Substitutions in an antibody Fv against a STAS domain protein

The target was a STAS domain protein from Streptomyces: MNADRYDYLDLVTTVDGSGVARIRLGGELDWETADDLTAAARSCLTADPPPRRLRLDCAGLTLCDSLGLAALLMIHRKAGETGTPLHLDNRPPLLDRLLELTGTAYLFATAEEAGGRMAAAEQAAATRPAPPPPPSS

The starting Fv, with VH and VL each numbered sequentially: VH: QVQLVQSGAEVKKPGASVKVSCKASGYTFTVFPMNWMRQAPGQGLEWMGWIFPMELITKYADKFQGRVTFTLDTSISTAYMELSRLRSDDTAVYYCARLTVNMMALDYWGQGTLVTVSS VL: DVVMTQSPLSLPVTLGQPASISCRSSQSLFDPLLPTWLHWYLQKPGQSPQLLIYKVSNRYSGVPDRFSGSGSGTDFTLKISRVEAEDVGVYYCMQANELPLTFGQGTKLEIK

Predicted starting complex, target first:
């Protein structure tokens, strides 16, 4: 078929009543679409008031190239600058593998990993008598 | 035009170090892992490792761990490979190549740098 | 490490005849949810390697359609339907499913 045809990325942004911003990704995150995601994330992160956390729902993501990965890394950096926790939810196996192979997986803690890290920090603090840590997730 | 241009051939004595440069142009340097391979005369290709410039993440093949160092100068879009404590069996052509993550493939290669290690 | 084994290592071919190169991995590169990142490179005499086929069967930009790739699991094949003089060189398979990235030993294609 047409060799220069490129897929596009659907982005659906919501903010819930608890201040969680969500961007649902559908399609291909690549050189043509990376700027769209970056712009949507910047809009969320610079809102007034800023969100309590930003979640990118990656379930519909079918492709990620180098510029797509760079967009995710830049959004992570920007979220860190604003103190906003960032999560990549529902990562398809392809994205997980790319993050693992590039050594960048540690930057994108799952909700379960974030909860576990928090529980571990509370356990370290609780070596003095203190309440039990919250449940993970 | 994506282009990777490497530094010129080098002759070294055993025990010395060599530093090979790879200057990138025609693409955003920081978003593609830069790989290093070598090819001894008449032999096949051997992956030495990579550096991901955006996060300064390095991976070294076990064989070269402790002797090889990858560095960058992002202001001039240049990657460097330094191999220390050279031996005669380090004589090879050294290549840089960029990795594209959507293919996980080495799509553009430098022209190669011959390093000769002889007493 | 995933060991990639090519055969034959030397492949003399008459111009215009087909050629076939085998590449076998020491462990399966199949995953039901991931691509098989098995690639083929050509190193022409005096040149650096160039990408021919990516992800088993996809021709890279500018690669003639006489080149095709196939296979799955542990067994992969590169075929040239009619060998031309410009096809001379050393062919390498490479896998990117696991680190370290590993190449086959190379297959030297020569015109008889």
């Amino acid at each position: 078929m047409n060799a220069d045809r490129y897929d596009y990325l659907d982005l659906v942004t919501t903010v819930d009543g608890s201040g969680v911003a969500r961007i649902r990704l559908g399609g291909e995150l690549d050189w043509e679409t990376a700027d769209d995601l970056t712009a949507a994330a910047r809009s969320c992160l610079t809102a007034d008031p800023p969100p309590r956390r930003l979640r990118l729902d990656c379930a519909g993501l079918t492709l990620c190239d180098s510029l797509g990965l760079a967009a995710l890394l830049m959004i992570h950096r920007k979220a860190g600058e604003t103190g906003t926790p960032l999560h990549l939810d529902n990562r398809p196996p392809l994205l997980d593998r790319l993050l693992e192979l590039t050594g960048t997986a540690y930057l994108f803690a799952t909700a379960e990993e974030a909860g576990g890290r928090m529980a571990a920090a509370e356990q370290a603090a609780a070596t003095r008598p203190a309440p039990p840590p919250p449940p993970s997730s | 035009q994506v282009q990777l241009v490497q530094s010129g051939a080098e002759v070294k004595k055993p025990g010395a170090s060599v530093k090979v440069s790879c200057k990138a142009s025609g693409y955003t340097f920081t978003v593609f892992p830069m790989n290093w391979m070598r090819q001894a005369p008449g032999q096949g290709l051997e992956w030495m490792g990579w550096i991901f410039p955006m996060e300064l993440i390095t991976k070294y093949a076990d064989k070269f761990q402790g002797r090889v160092t990858f560095t960058l100068d992002t202001s001039i879009s240049t990657a460097y490979m330094e191999l220390s404590r050279l031996r005669s069996d380090d004589t090879a052509v050294y290549y840089c190549a960029r990795l594209t993550v959507n293919m996980m493939a080495l799509d553009y290669w430098g022209q190669g740098t011959l390093v000769t290690v002889s007493s | 490490d995933v060991v990639m084994t090519q055969s034959p290592l030397s492949l003399p071919v008459t111009l215009g005849q087909p050629a076939s190169i085998s590449c076998r991995s020491s462990q399966s590169l199949f995953d039901p949810l991931l691509p098989t990142w098995l690639h083929w490179y050509l190193q022409k005499p005096g040149q650096s390697p160039q990408l021919l086929i990516y992800k088993v069967s996809n021709r890279y930009s500018g690669v003639p359609d006489r080149f095709s790739g196939s296979g799955s699991g542990t067994d992969f094949t590169l075929k040239i339907s009619r060998v031309e003089a410009e096809d001379v060189g050393v062919y390498y398979c490479m896998q990117a499913n696991e680190l370290p990235l590993t190449f086959g030993q190379g297959t030297k294609l020569e015109i008889k």

Every structure described here, and every gain, loss or lack of change in binding, was computed rather than measured.

Mutant 1. With F to Y at VH position 32, the binder was predicted to stay close to its parent, the best design so far. This CDR-H1 residue lay against target S66 with either ring, suggesting that the added hydroxyl contributed little. Elsewhere, VH V31 picked up target S66 while VL W37 lost target L98. The substitution was not kept.

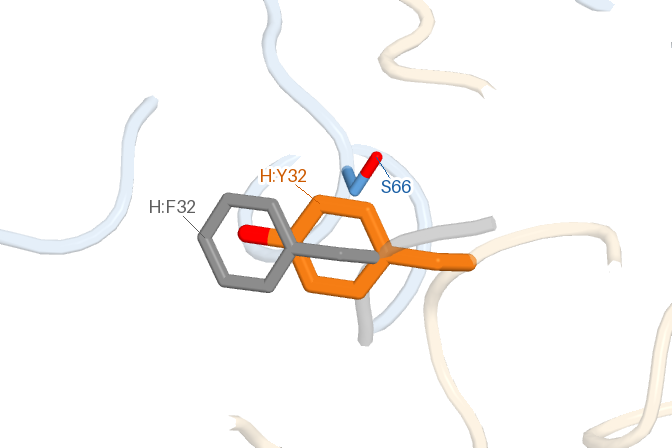
F to Y at VH position 32, with the old side chain in gray, the new one in orange and target S66 in blue. Each close-up shows one of several predicted models, with close polar atoms joined by dashes; the text goes by what most predictions agree on, which may be fewer bonds.

Mutant 2. V to I at VH position 101 gave a binder modelled as on par with the parent. In CDR-H3, valine had touched target D65 and S66 and made a backbone hydrogen bond to S66. Isoleucine still touched S66 and reached target L98 and T102, but gave up D65 and the hydrogen bond. The gains and losses may have cancelled, and valine stayed.

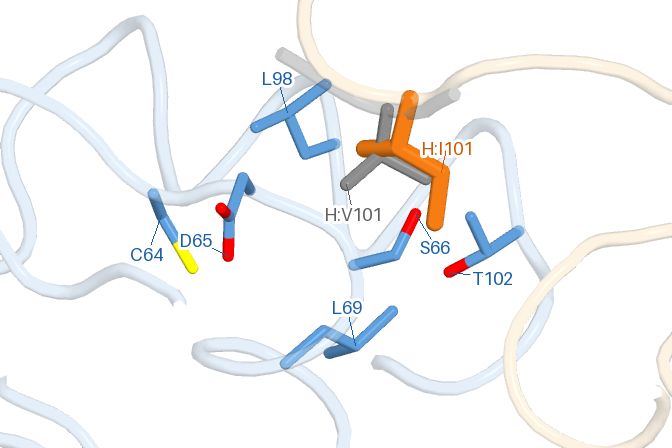
V to I at VH position 101, among target C64, D65, S66, L69, L98 and T102.

Mutant 3. Here I to H at VH position 57 lowered predicted binding. The CDR-H2 isoleucine had rested on target G103 and T104. The mutant could not be placed reliably, so its contacts were unknown, but a polar ring was plausibly a poorer cover for that patch than a branched hydrocarbon. Isoleucine was retained.

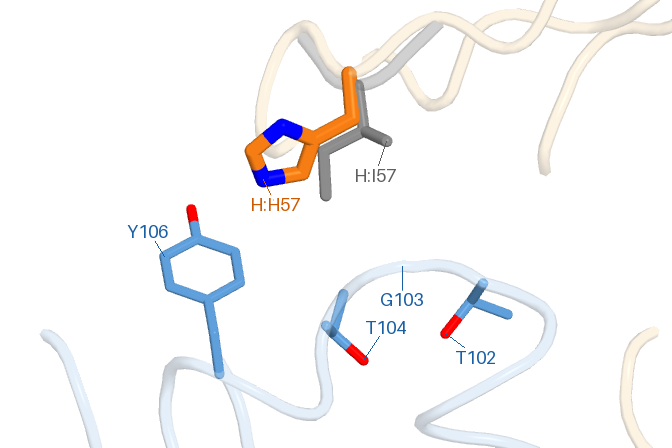
I to H at VH position 57, overlaid on the parent's pose near target G103 and T104.

Mutant 4. Given W to V at VH position 50, binding was expected to be greatly diminished. The CDR-H2 tryptophan had covered target L101 and T102, and no dependable arrangement emerged with valine. Although both residues are hydrophobic, valine was probably too small to fill the space left by the broad indole ring. The parent stood.

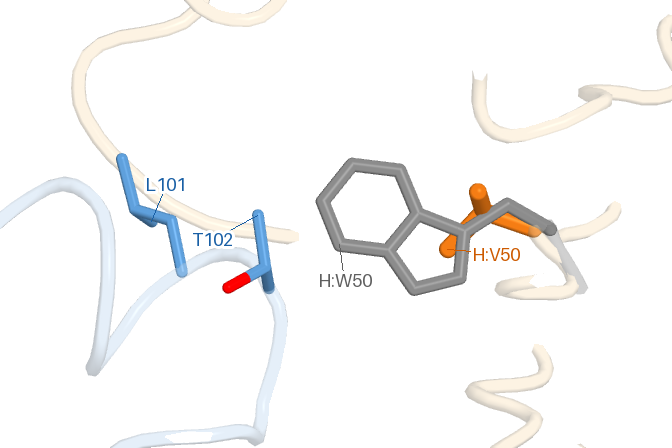
W to V at VH position 50, overlaid on the parent's pose beside target L101 and T102.

Mutant 5. Carrying N to Y at VH position 102, the binder was predicted to underperform the parent. Asparagine in CDR-H3 had sat against D65 in a target loop, whereas the mutant's placement was uncertain. A bulky aromatic ring may have been hard to accommodate at this polar spot, and the substitution was dropped.

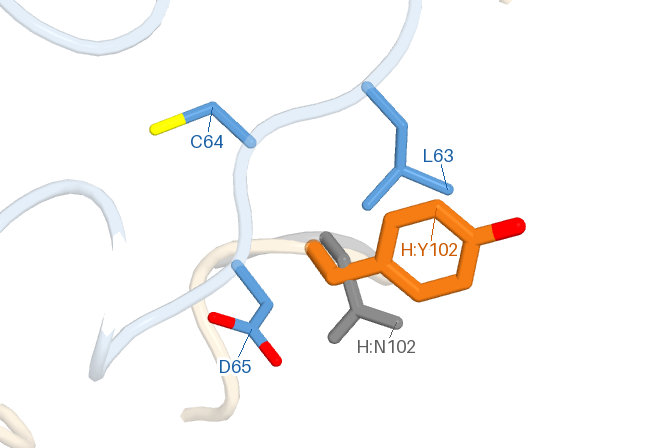
N to Y at VH position 102, overlaid on the parent's pose by target L63, C64 and D65.

Mutant 6. M to F at VH position 104 made what was computed to be a better binder. Both CDR-H3 side chains met L98 and L101 on a target helix, but the flat, less flexible phenylalanine may have fitted these leucines more snugly. VH V101 also gained target L98, while VL W37 lost it and VL E98 lost its salt bridge to target R97. Despite those losses, this mutant became the parent.

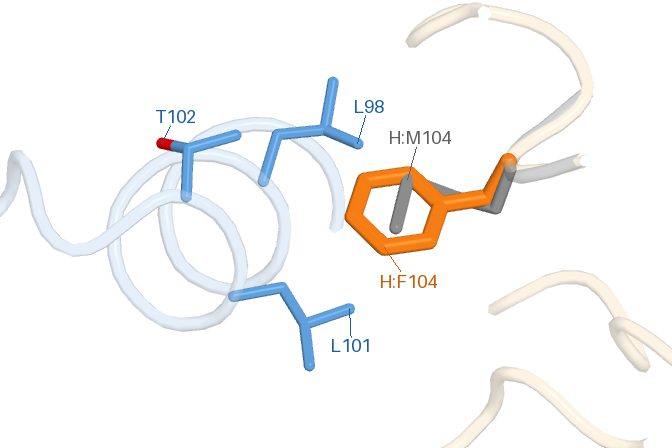
M to F at VH position 104, compared in the mutant's pose with target L98, L101 and T102.

Mutant 7. Here P to M at VH position 33 raised predicted binding. The CDR-H1 proline had made no consistent contact with the target, whereas methionine reached target T102. The longer nonpolar side chain probably filled unused space, outweighing the contact lost between VH W50 and target L101. VH M33 was carried forward alongside VH F104.

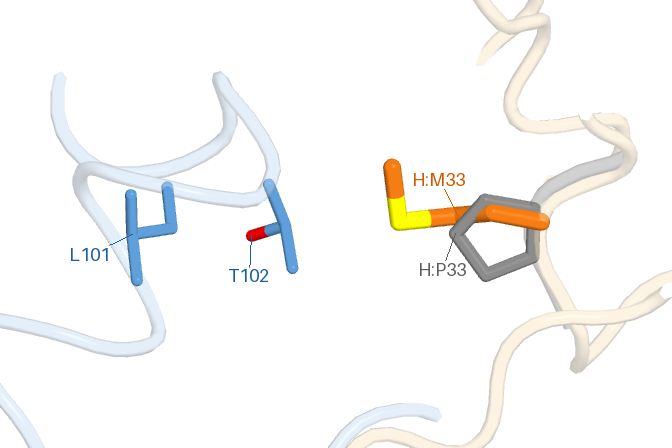
P to M at VH position 33, compared in the mutant's pose with target L101 and T102.

Mutant 8. Given N to E at VL position 97, weaker binding was expected. This CDR-L3 position kept its backbone hydrogen bond to target R97, but the new negative charge formed no salt bridge with that arginine. VH E55 gained a salt bridge to target R128, and VH L56 met target P129. However, VH F104 lost a contact it had with target T102, and VL P35 lost target L94. Packing at the main site apparently mattered more than contacts with the target's tail, and asparagine stayed.

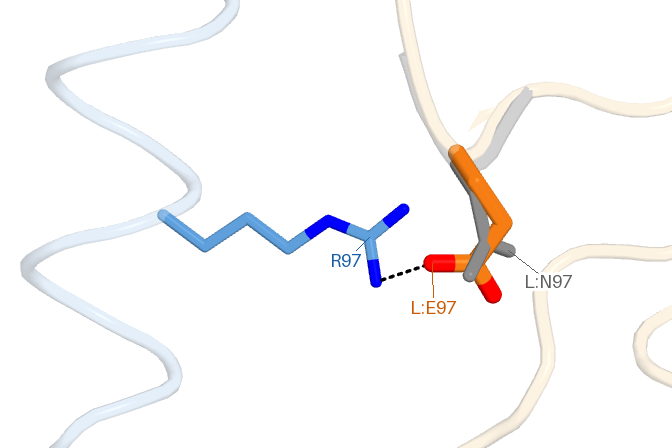
N to E at VL position 97, compared in the mutant's pose with target R97.

Mutant 9. With F to K at VH position 32 included, the binder was predicted to fall behind the parent. Phenylalanine had pressed against target S66, which lysine only grazed. A flexible, charged chain seemed a poor replacement for the ring's flat surface, and it was not adopted.

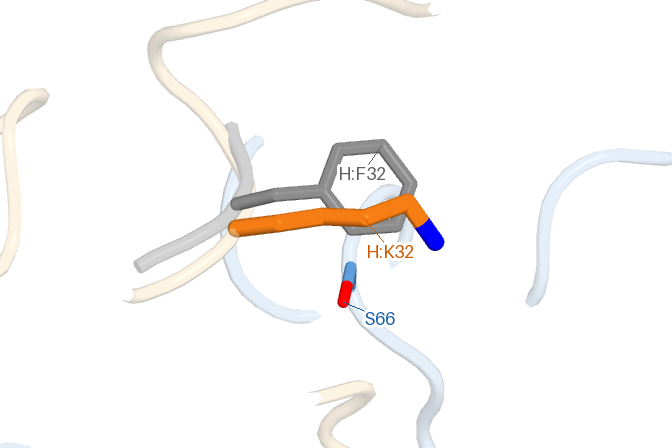
F to K at VH position 32, next to target S66.

Mutant 10. F to Y at VH position 32, now in a binder carrying VH M33 and F104, was modelled as roughly equal to the parent. Tyrosine again preserved the contact with target S66, so the two aromatic residues appeared interchangeable in both backgrounds. Phenylalanine remained.

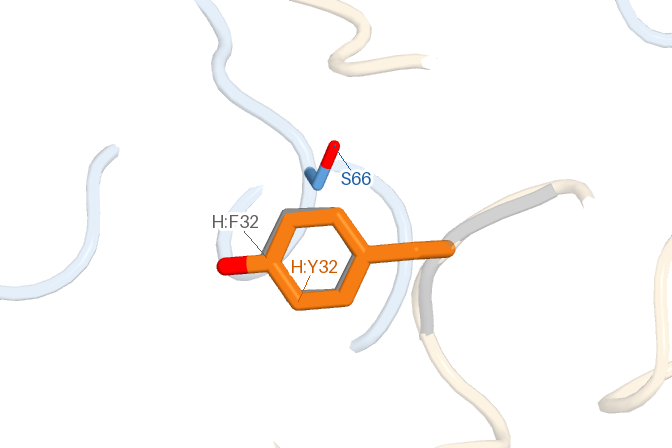
F to Y at VH position 32, beside target S66.

Mutant 11. Here L to P at VL position 33 reduced computed binding. Either residue touched target P93, but with proline the contact between VH F104 and target T102 disappeared. Proline restricts the backbone, so it may have altered CDR-L1 enough to shift how the Fv sat. Leucine was kept.

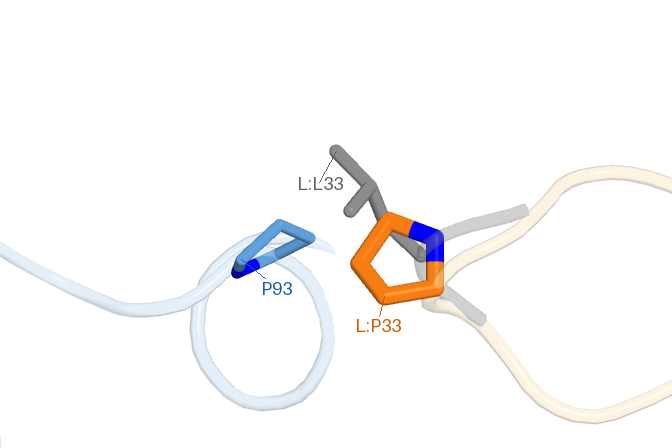
L to P at VL position 33, compared in the mutant's pose with target P93.

Mutant 12. Given E to D at VH position 55, expected binding fell sharply. In the parent, this CDR-H2 glutamate lay along target L73 and L107 and formed a salt bridge with target R77. The mutant yielded no trustworthy placement. Because aspartate keeps the charge but is one methylene shorter, lost reach was a likely cause. Glutamate stayed.

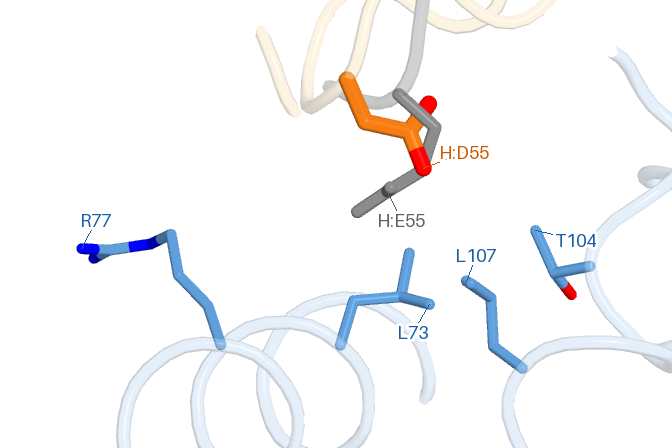
E to D at VH position 55, among target L73, R77, T104 and L107.

Mutant 13. With F to T at VH position 32, the binder was predicted to trail the parent. Threonine scarcely reached target S66, where the ring had rested. Neighbouring VH V31 gained packing and a backbone hydrogen bond with that serine, but VH F104 lost target T102. Together with the lysine and tyrosine results, this suggested a preference for an aromatic ring, and the parent was unchanged.

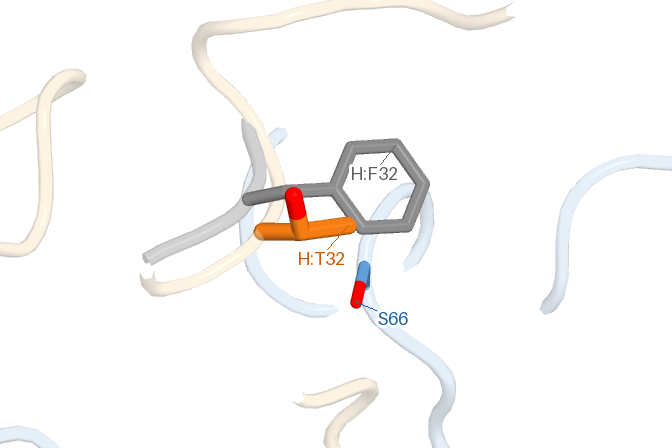
F to T at VH position 32, near target S66.

Mutant 14. N to D at VH position 102 produced a binder predicted to surpass the parent. Aspartate sat against target D65 just as asparagine had and, unlike tyrosine, preserved the side chain's size. The contacts did not explain the gain, particularly as two nearby acids would ordinarily repel. The substitution was kept.

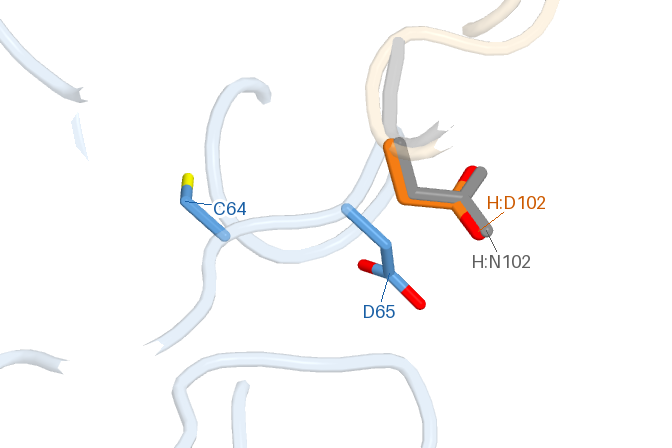
N to D at VH position 102, beside target C64 and D65.

The best design combined three VH substitutions: P to M at position 33, N to D at position 102 and M to F at position 104. It was predicted to bind far better than the starting Fv, with moderate confidence in the modelled interface.

Its sequence was: VH: QVQLVQSGAEVKKPGASVKVSCKASGYTFTVFMMNWMRQAPGQGLEWMGWIFPMELITKYADKFQGRVTFTLDTSISTAYMELSRLRSDDTAVYYCARLTVDMFALDYWGQGTLVTVSS VL: DVVMTQSPLSLPVTLGQPASISCRSSQSLFDPLLPTWLHWYLQKPGQSPQLLIYKVSNRYSGVPDRFSGSGSGTDFTLKISRVEAEDVGVYYCMQANELPLTFGQGTKLEIK

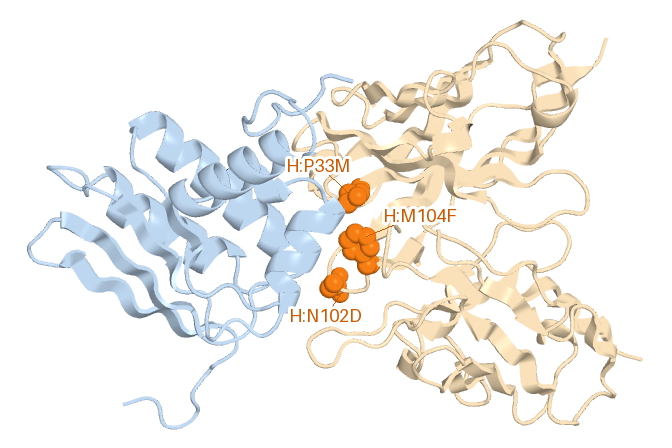
The final complex, with the target in pale blue, the binder in pale orange and the side chains that differ from the start as orange spheres.

For this target, the predictions favored broad, largely hydrophobic coverage of its helices. Around target L98, L101 and T102, that meant phenylalanine at VH 104, methionine at VH 33 and the large tryptophan at VH 50. Near target D65 and S66, they favored an aromatic ring at VH 32, valine or isoleucine at VH 101 and the compact aspartate at VH 102. Glutamate's length appeared to suit VH 55 against target L73 and L107, while nonpolar isoleucine suited VH 57 over target G103 and T104. Leucine at VL 33 and asparagine at VL 97 were preferred opposite target P93 and R97. VH V31, F52 and M54 and VL L34, P35 and W37 completed the interface but were never varied. The predictions weighed most heavily against shrinking VH 50 or VH 55. They also disfavored losing the ring at VH 32, or introducing histidine at VH 57, tyrosine at VH 102, proline at VL 33 or glutamate at VL 97.